Minibinder designs against a fatty-acid binding domain protein

The target was the cytosolic fatty-acid binding proteins domain-containing protein from Plakobranchidae.

Target sequence: MEALHGKWKLDKSKNINVEEFLTAQGYPQDLVAQVSASEGTFEATPDNGKTRVVITSSGQPSTSHLVTLDEPFQLSTPEGIVLTCKCTLEGQGRFREHYSNAAQGVEFTTVREVKGKTMKTETTAKGGCMTQVFNKV

Starting minibinder sequence: SKKKSKKEKKEDEKEKKKLRKEIHDLMRKLFRAAKKKGIDPLDYAPELFLAVPGIGSPEAPVERLRSVIRTLERMIRRVEALQ

In silico complex, binder last:
């Protein structure tokens, strides 16, 4: 996970299908443009043999969790649904993140790839796929 | 664990459409409440990213949609209580 270390800022000019994806996930049309325009950061730091991931919106921390490759972990959603999460290495600087709760109809996958100072994500769920690009800061 | 009849599945889908509309209305209310308080409504978007995915899916159960509604109502109350 060392390739992910550092702080990365969303480059909204390279969004692909983000508004369509948010619509398919249930966001109202009149808010989709506002939500898709959010400032976002991804920060990964080593933390006692694990990797701490902090994802922010509008320049403030929004979530924080600890990740170890190939080890399942659990996240609780705000509505109290527990997601089983797993991050696996697919190649140099390329990671697959799987999130699921089949009983609740939740499943999505993010592929995250670092090339130099650019990090590209592709998030797939039922209803579509979106692409986001982050630049290291 | 009982299989749902065709009539029960149709009633479930009708209820889900109603609940999805309510979810959309509550999301708009949350964003308005945050804006009225001078709070960036996008500070709540990451929490919604975990709550909202797949609510349009036929596989999402009615109870999940109701849980999303309760979560949005709590978030709105939290925002409205801010000084």
């Amino acid at each position: 996970m060392e390739a992910l270390h550092g702080k990365w800022k969303l480059d909204k000019s390279k969004n692909i299908n983000v508004e369509e994806f948010l619509t398919a996930q249930g966001y109202p049309q009149d808010l989709v443009a506002q939500v898709s325009a959010s400032e976002g950061t991804f920060e990964a730091t080593p933390d006692n043999g694990k990797t701490r991931v902090v994802i922010t919106s509008s320049g403030q921390p929004s979530t924080s969790h600890l990740v170890t490759l190939d080890e399942p972990f659990q996240l609780s959603t705000p509505e109290g649904i527990v997601l089983t999460c797993k991050c696996t290495l697919e190649g140099q600087g390329r990671f697959r993140e799987h999130y699921s709760n089949a009983a609740q109809g939740v499943e999505f996958t993010t592929v995250r790839e670092v090339k130099g100072k650019t990090m590209k994500t592709e998030t797939t769920a039922k209803g579509g796929c979106m692409t986001q690009v982050f630049n290291k800061v | 664990s009982k299989k749902k009849s065709k009539k029960e599945k149709k009633e479930d889908e009708k209820e889900k459409k109603k609940l999805r509309k309510e979810i959309h209305d509550l999301m708009r209310k949350l964003f308005r409440a945050a804006k009225k308080k001078g709070i960036d409504p996008l500070d709540y978007a990451p929490e919604l990213f975990l709550a909202v995915p797949g609510i349009g899916s036929p596989e999402a159960p009615v109870e999940r949609l109701r849980s999303v509604i309760r979560t949005l109502e709590r978030m709105i109350r939290r925002v409205e209580a801010l000084q």

All structures and binding outcomes described here were computed, and none was measured.

Design 1. Against the target, R28E made for a much worse predicted binder than the starting design, which remained the incumbent. R28, in binder helix 1, had formed a salt bridge with target D30 and lain against target D30 and L31. The mutant could not be placed reliably on the target, but glutamate probably replaced that attraction with repulsion between two acids.

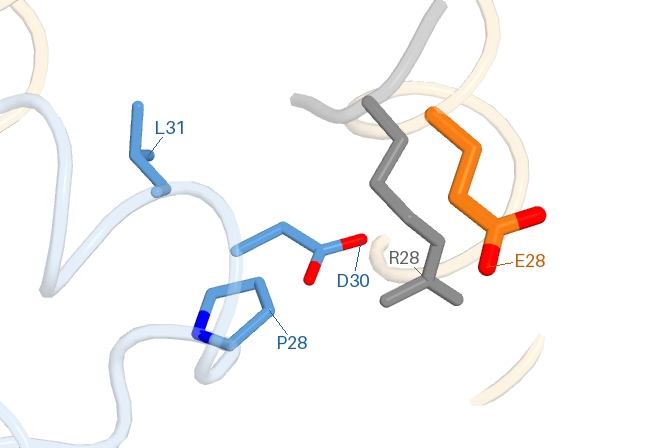
R28E beside target P28, D30 and L31, with the old side chain in gray, the new one in orange and the target residues in blue. In every panel, a dashed line is a polar contact in that particular model; some don't hold up in repeat predictions, and the text doesn't count them.

Design 2. With P61G, the modelled hold of the binder on the target loosened greatly relative to the incumbent. P61 had rested against target Q104 from the loop before binder helix 3. No dependable complex emerged. Glycine removes the proline ring and frees the backbone, so the mutation may have cost both packing and loop rigidity.

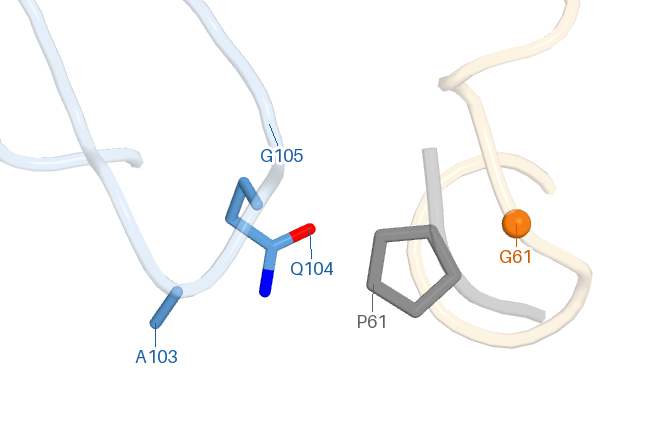
P61G with target A103, Q104 and G105.

Design 3. In the presence of F31Y, predicted binding appeared sharply diminished. F31, in binder helix 1, had sat against L31, Q34 and V35 on a target helix. The position of the tyrosine was uncertain, but its added hydroxyl may have been too bulky or too polar for this mostly hydrophobic patch.

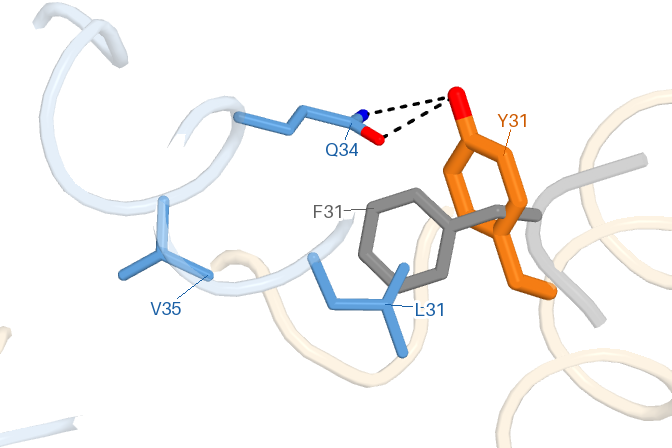
F31Y with target L31, Q34 and V35.

Design 4. T71I made for a worse predicted binder than the incumbent. From binder helix 3, T71 had hydrogen-bonded to the backbone of target P78 and touched target P78 and E79. Isoleucine keeps the branched shape but lacks the hydroxyl, so the lost bond was a plausible cause, although there was no trustworthy complex to confirm it.

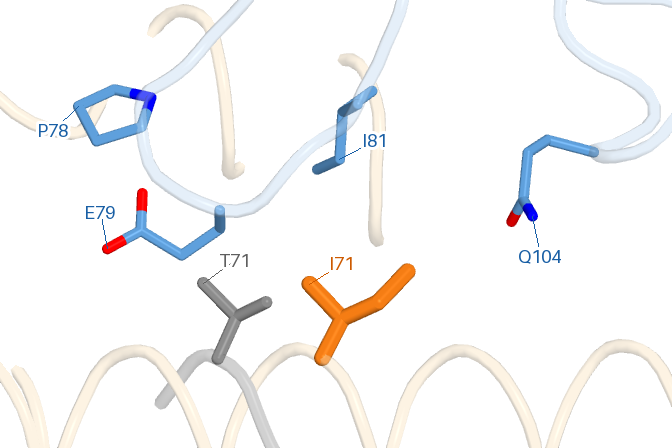
T71I with target P78, E79, I81 and Q104.

Design 5. With M27V and V52N, the binder's computed hold on the target loosened greatly. M27 in binder helix 1 had contacted target Y27 and P28, while V52 in a binder loop had met target G26 and Y27. The new binding arrangement was unresolved. Shortening one side chain and making the other polar probably weakened the packing around target Y27, but their separate effects were unknown.

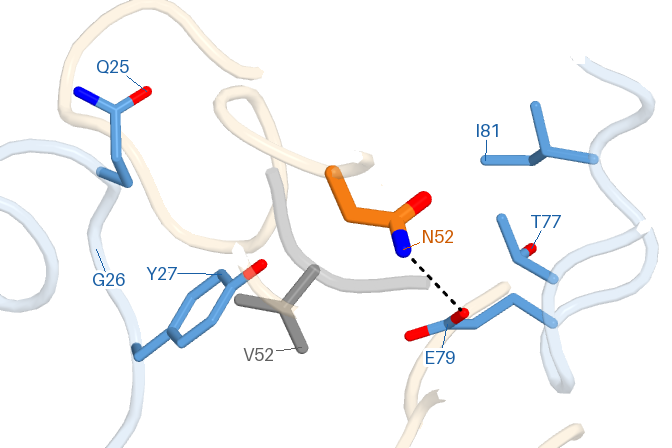
V52N with nearby target residues, including Q25, G26 and Y27.

Design 6. In the presence of F31E and L48Y, modelled binding appeared much diminished. Binder F31 had covered target L31, Q34 and V35, and L48 in binder helix 2 had leaned on target Y27. The mutant found no convincing fit. A charge on the hydrophobic patch, a larger ring beside target Y27, or both could have been responsible.

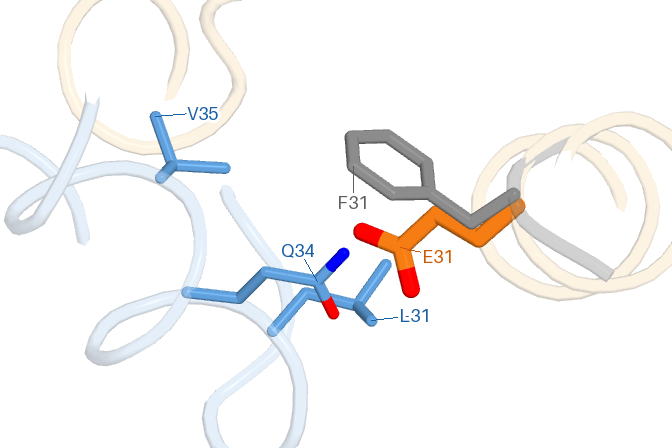
F31E laid onto the earlier design's pose, with target L31, Q34 and V35.

Design 7. Against the target, T71N was predicted to make for a worse binder. Unlike isoleucine, asparagine could in principle have replaced the hydrogen bond from binder T71 to the backbone of target P78, but its contacts could not be established. Together with design 4, this suggested that the site favored threonine's combination of compact shape and hydroxyl over polarity alone.

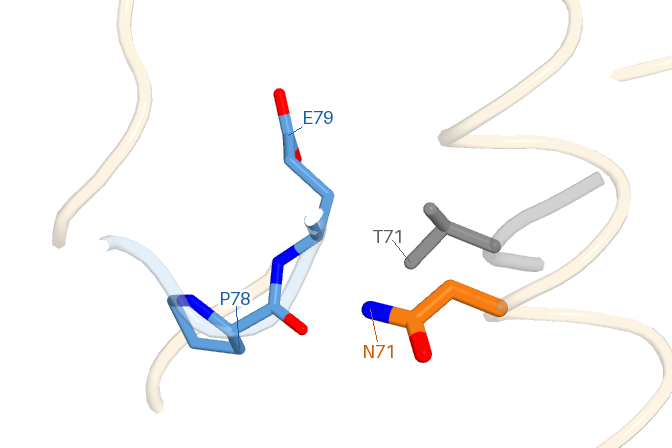
T71N with target P78 and E79.

Design 8. With I55V, the predicted hold on the target loosened sharply. I55, in the loop after binder helix 2, had lain against target G26, and the mutant gave no reliable complex. Valine may have been too short to reach the backbone that glycine leaves exposed, though this contact hardly explained so large a loss.

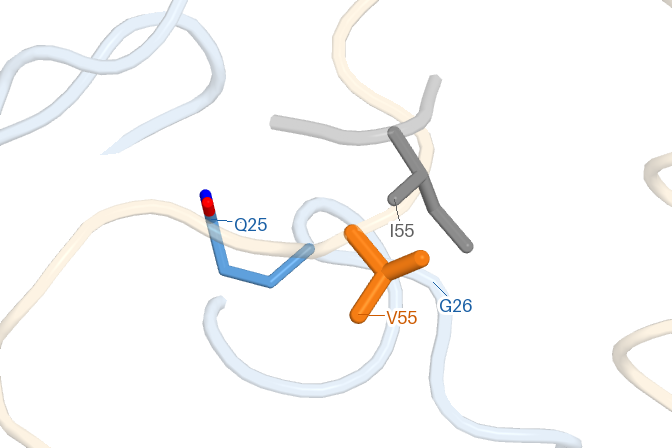
I55V laid onto the earlier design's pose, with target Q25 and G26.

Design 9. In the presence of R64S, computed binding appeared greatly diminished. R64, in binder helix 3, had made a salt bridge with target E79 and stretched along target I81 and Q104. Where the mutant would sit was unclear, but serine was probably too short to maintain or replace these interactions.

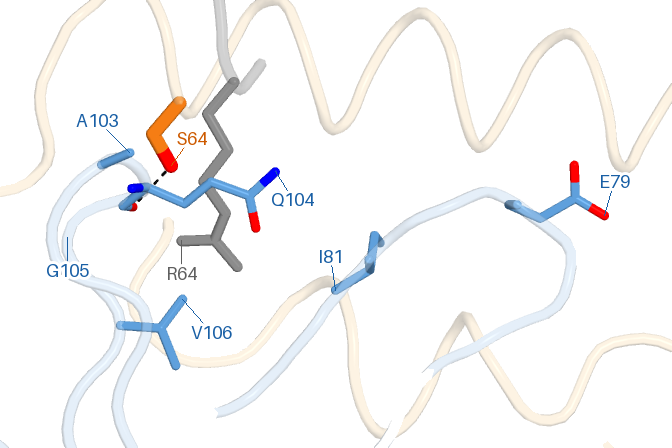
R64S with nearby target residues, including E79, I81 and Q104.

Design 10. Together, R28Q and T71L made for a far worse predicted binder. Neutral glutamine could not reproduce the salt bridge from binder R28 to target D30, nor leucine the hydrogen bond from binder T71 to the backbone of target P78. Either loss may have mattered, but the new contacts were uncertain and neither mutation was tried alone.

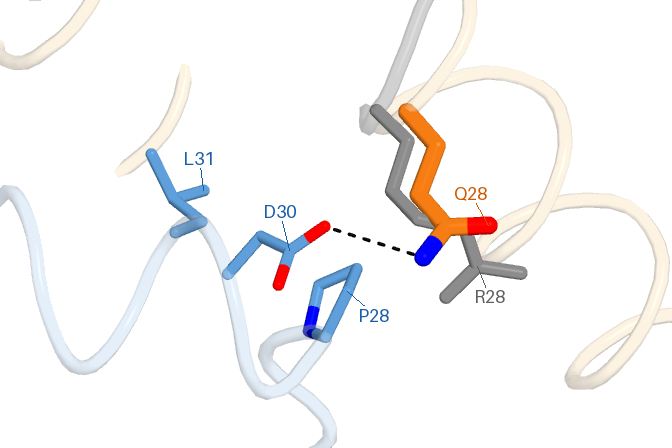
R28Q with target P28, D30 and L31.

Design 11. With R28N and I55L, the binder's modelled hold loosened greatly, leaving the starting design as the incumbent. Asparagine removed the positive charge facing target D30, and leucine changed the branching of the side chain that had met target G26. No credible complex was obtained. The result fitted earlier losses at both positions without showing which mutation cost more.

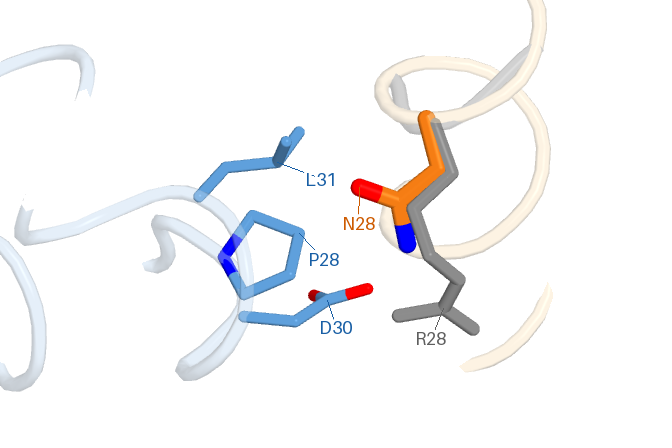
R28N laid onto the earlier design's pose, with target P28, D30 and L31.

Design 12. In the presence of K35E and P46F, predicted binding appeared greatly enhanced, and both mutations were carried forward in a new incumbent. Position 35, in binder helix 1, made no lasting target contact before or after. In binder helix 2, P46 had touched target S57 and S62, whereas F46 lay against I55, S62 and T63 on the target's strands. The larger ring plausibly filled this space better, and removing proline may have let the helix adjust, but neither mutation was isolated. Elsewhere, binder D43 gained contact with target Q60, binder F49 shifted from target L22 to F21, and binder E47 came near the like charge of target E79. Packing was lost between binder R28 and target D30, and between binder V52 and target G26.

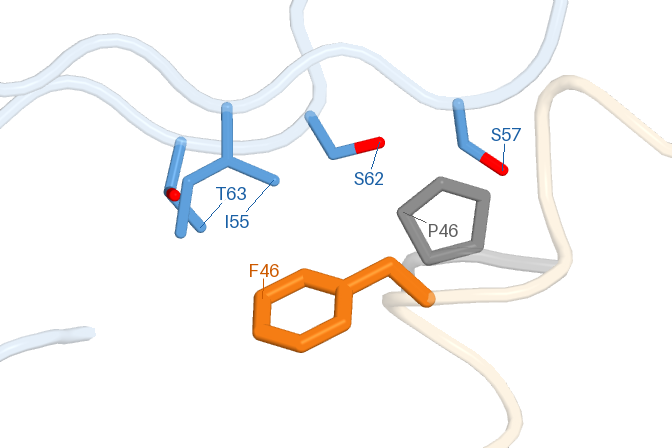
P46F with target I55, S57, S62 and T63.

Design 13. F49E made for a much worse predicted binder than the new incumbent. F49, in binder helix 2, had nestled against target F21 and F108 while its backbone hydrogen-bonded to target Y27. The mutant could not be positioned with confidence. A carboxylate would likely pay heavily for leaving water to enter these aromatic surroundings.

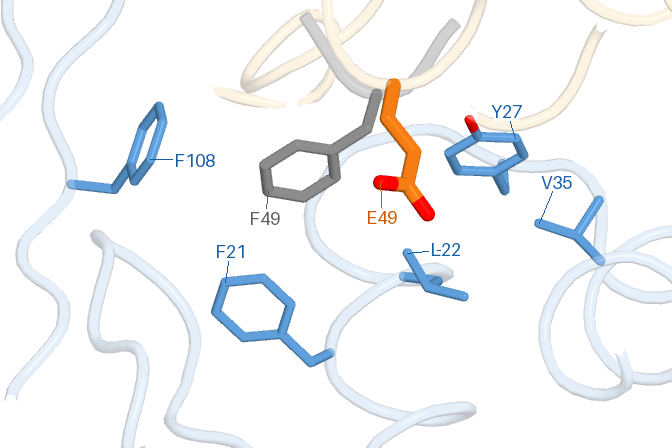
F49E with target F21, L22, Y27, V35 and F108.

Design 14. With E47L and R64P, the computed hold on the target loosened sharply. E47 in binder helix 2 had been close to target E79, and binder R64 had by now settled against target Q104, hydrogen-bonding to its backbone. The new contacts were unresolved. Leucine might have relieved charge repulsion, while proline would remove the bond and could distort helix 3, but the pair did not reveal either effect separately.

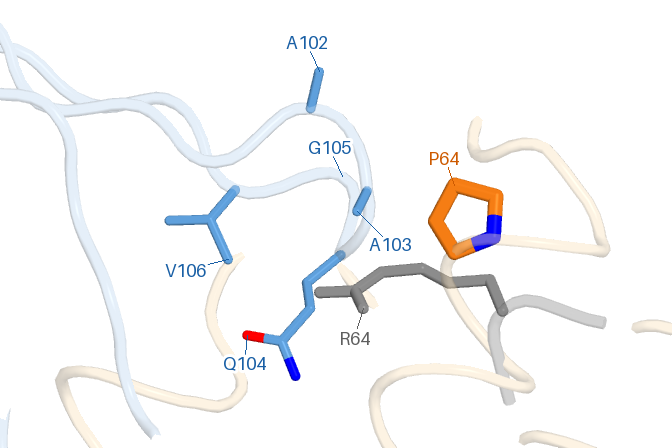
R64P with target residues A102 through V106.

Design 15. In the presence of L50F and R74H, modelled binding appeared much diminished. L50 in binder helix 2 had contacted target F108, and R74 in binder helix 3 had lain along target E79 and hydrogen-bonded to its backbone. Phenylalanine may have crowded the first site, or histidine fallen short of the second. Without a reliable complex or single mutants, both remained possible.

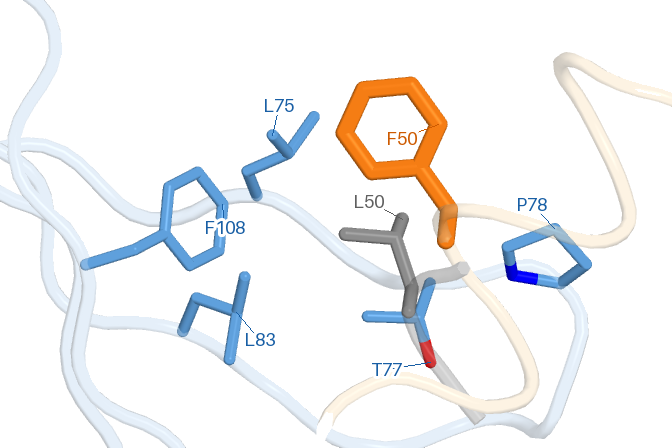
L50F with target L75, T77, P78, L83 and F108.

Design 16. Against the target, E59Y made for a far worse predicted binder. E59, in a binder loop, had only grazed target K126 in the incumbent, although the two formed a salt bridge in the starting design. The mutant's placement was uncertain. Lost charge attraction may have contributed, but so faint a contact did not explain the size of the drop.

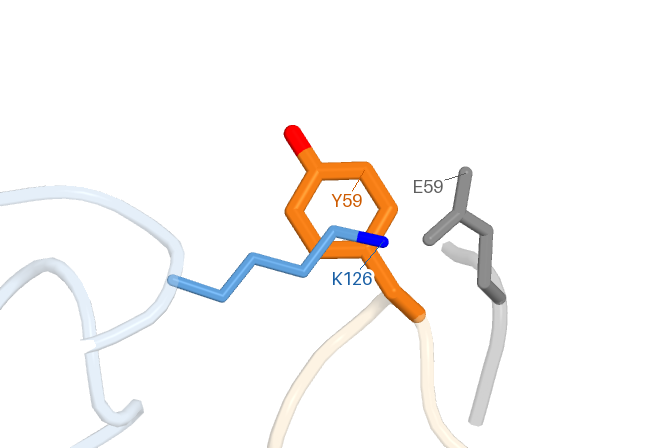
E59Y laid onto the earlier design's pose, with target K126.

Design 17. With R64Q, the predicted hold of the binder on the target tightened, and this design became the incumbent. Binder R64 had touched target Q104 and hydrogen-bonded to its backbone, whereas Q64 fitted against target Q104 and G105 without that bond. A hydrogen bond between the backbones of binder G54 and target Q25 also disappeared. Arginine had already lost its original salt bridge to target E79, so its charge may have become dispensable. Glutamine offers more reach than serine and suits a helix better than proline, though the contacts did not fully explain the gain.

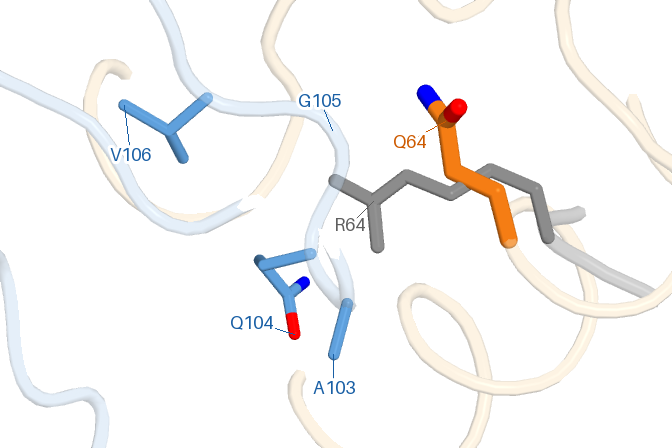
R64Q with target A103, Q104, G105 and V106.

Design 18. In the presence of L42I and G54E, computed binding appeared greatly diminished, and the incumbent was kept. In binder helix 2, I42 retained leucine's contacts with target Q34 and S38 and added target A37, but lost the backbone hydrogen bond to target S57. The backbone of binder loop residue G54 had still bonded to target Q25; E54 instead lay against target Q25 and K126 and bonded to the latter's backbone. The backbone of binder L48 gained a hydrogen bond to target Y27, but binder D40 and D43 lost theirs to target S58, and binder R28 left target P28. The losses around target S57 and S58 may have outweighed the gains, although neither mutation could be blamed alone.

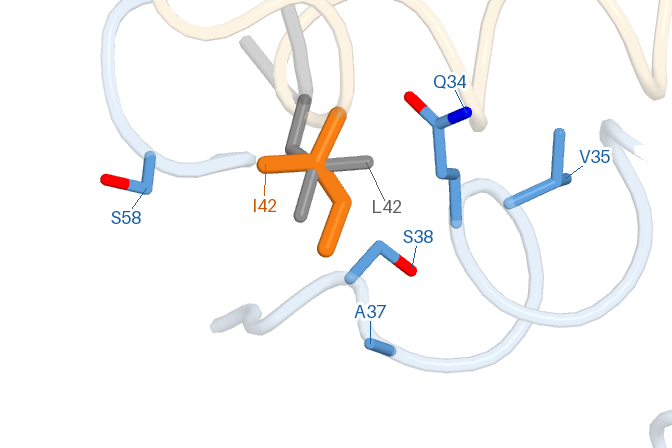
L42I with target Q34, V35, A37, S38 and S58.

The best design overall was design 17, carrying K35E, P46F and R64Q. It was predicted to bind far better than the starting design, and its interface was modelled with confidence.

Final sequence: SKKKSKKEKKEDEKEKKKLRKEIHDLMRKLFRAAEKKGIDPLDYAFELFLAVPGIGSPEAPVEQLRSVIRTLERMIRRVEALQ

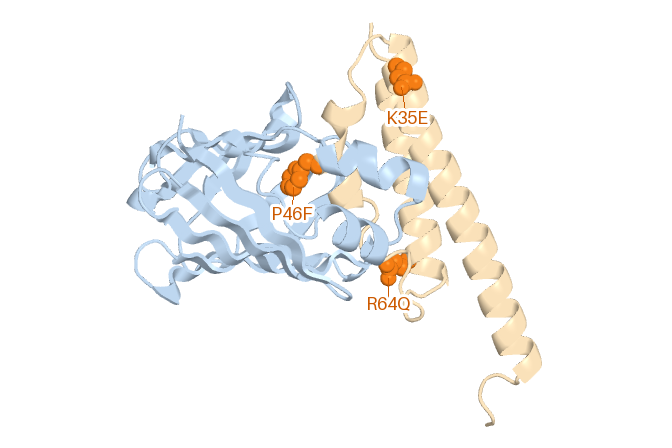
The final complex, with the target in pale blue, the binder in pale orange and the side chains that differ from the start as orange spheres.

The predictions favored a closely fitted hydrophobic face on the binder: F31 against target L31 and V35, F49 against target F21 and F108, and F46, introduced alongside E35, against the target strands at I55, S62 and T63. Binder M27, L48 and V52 surrounded target Y27, and binder L50 met target T77, L83 and F108, though these positions were changed only in double mutants. In the binder's loop, isoleucine was favored at 55 and proline at 61.

Around this face, the predictions favored a positive binder R28 opposite target D30, a negative binder E59 near target K126, and a neutral binder Q64 beside target Q104 and G105. Threonine was preferred at binder position 71, although it was tested only before its contacts shifted to target I81. The best design also had hydrogen bonds from binder D40, D43 and the L42 backbone to target S57 or S58, and from binder R74 to the backbone of target E79. The predictions argued against adding polarity at binder positions 31 or 49, removing the charge at 28 or 59, and trimming the side chains at 55 or 61. Even mutations as conservative as F31Y and I55V carried large predicted costs.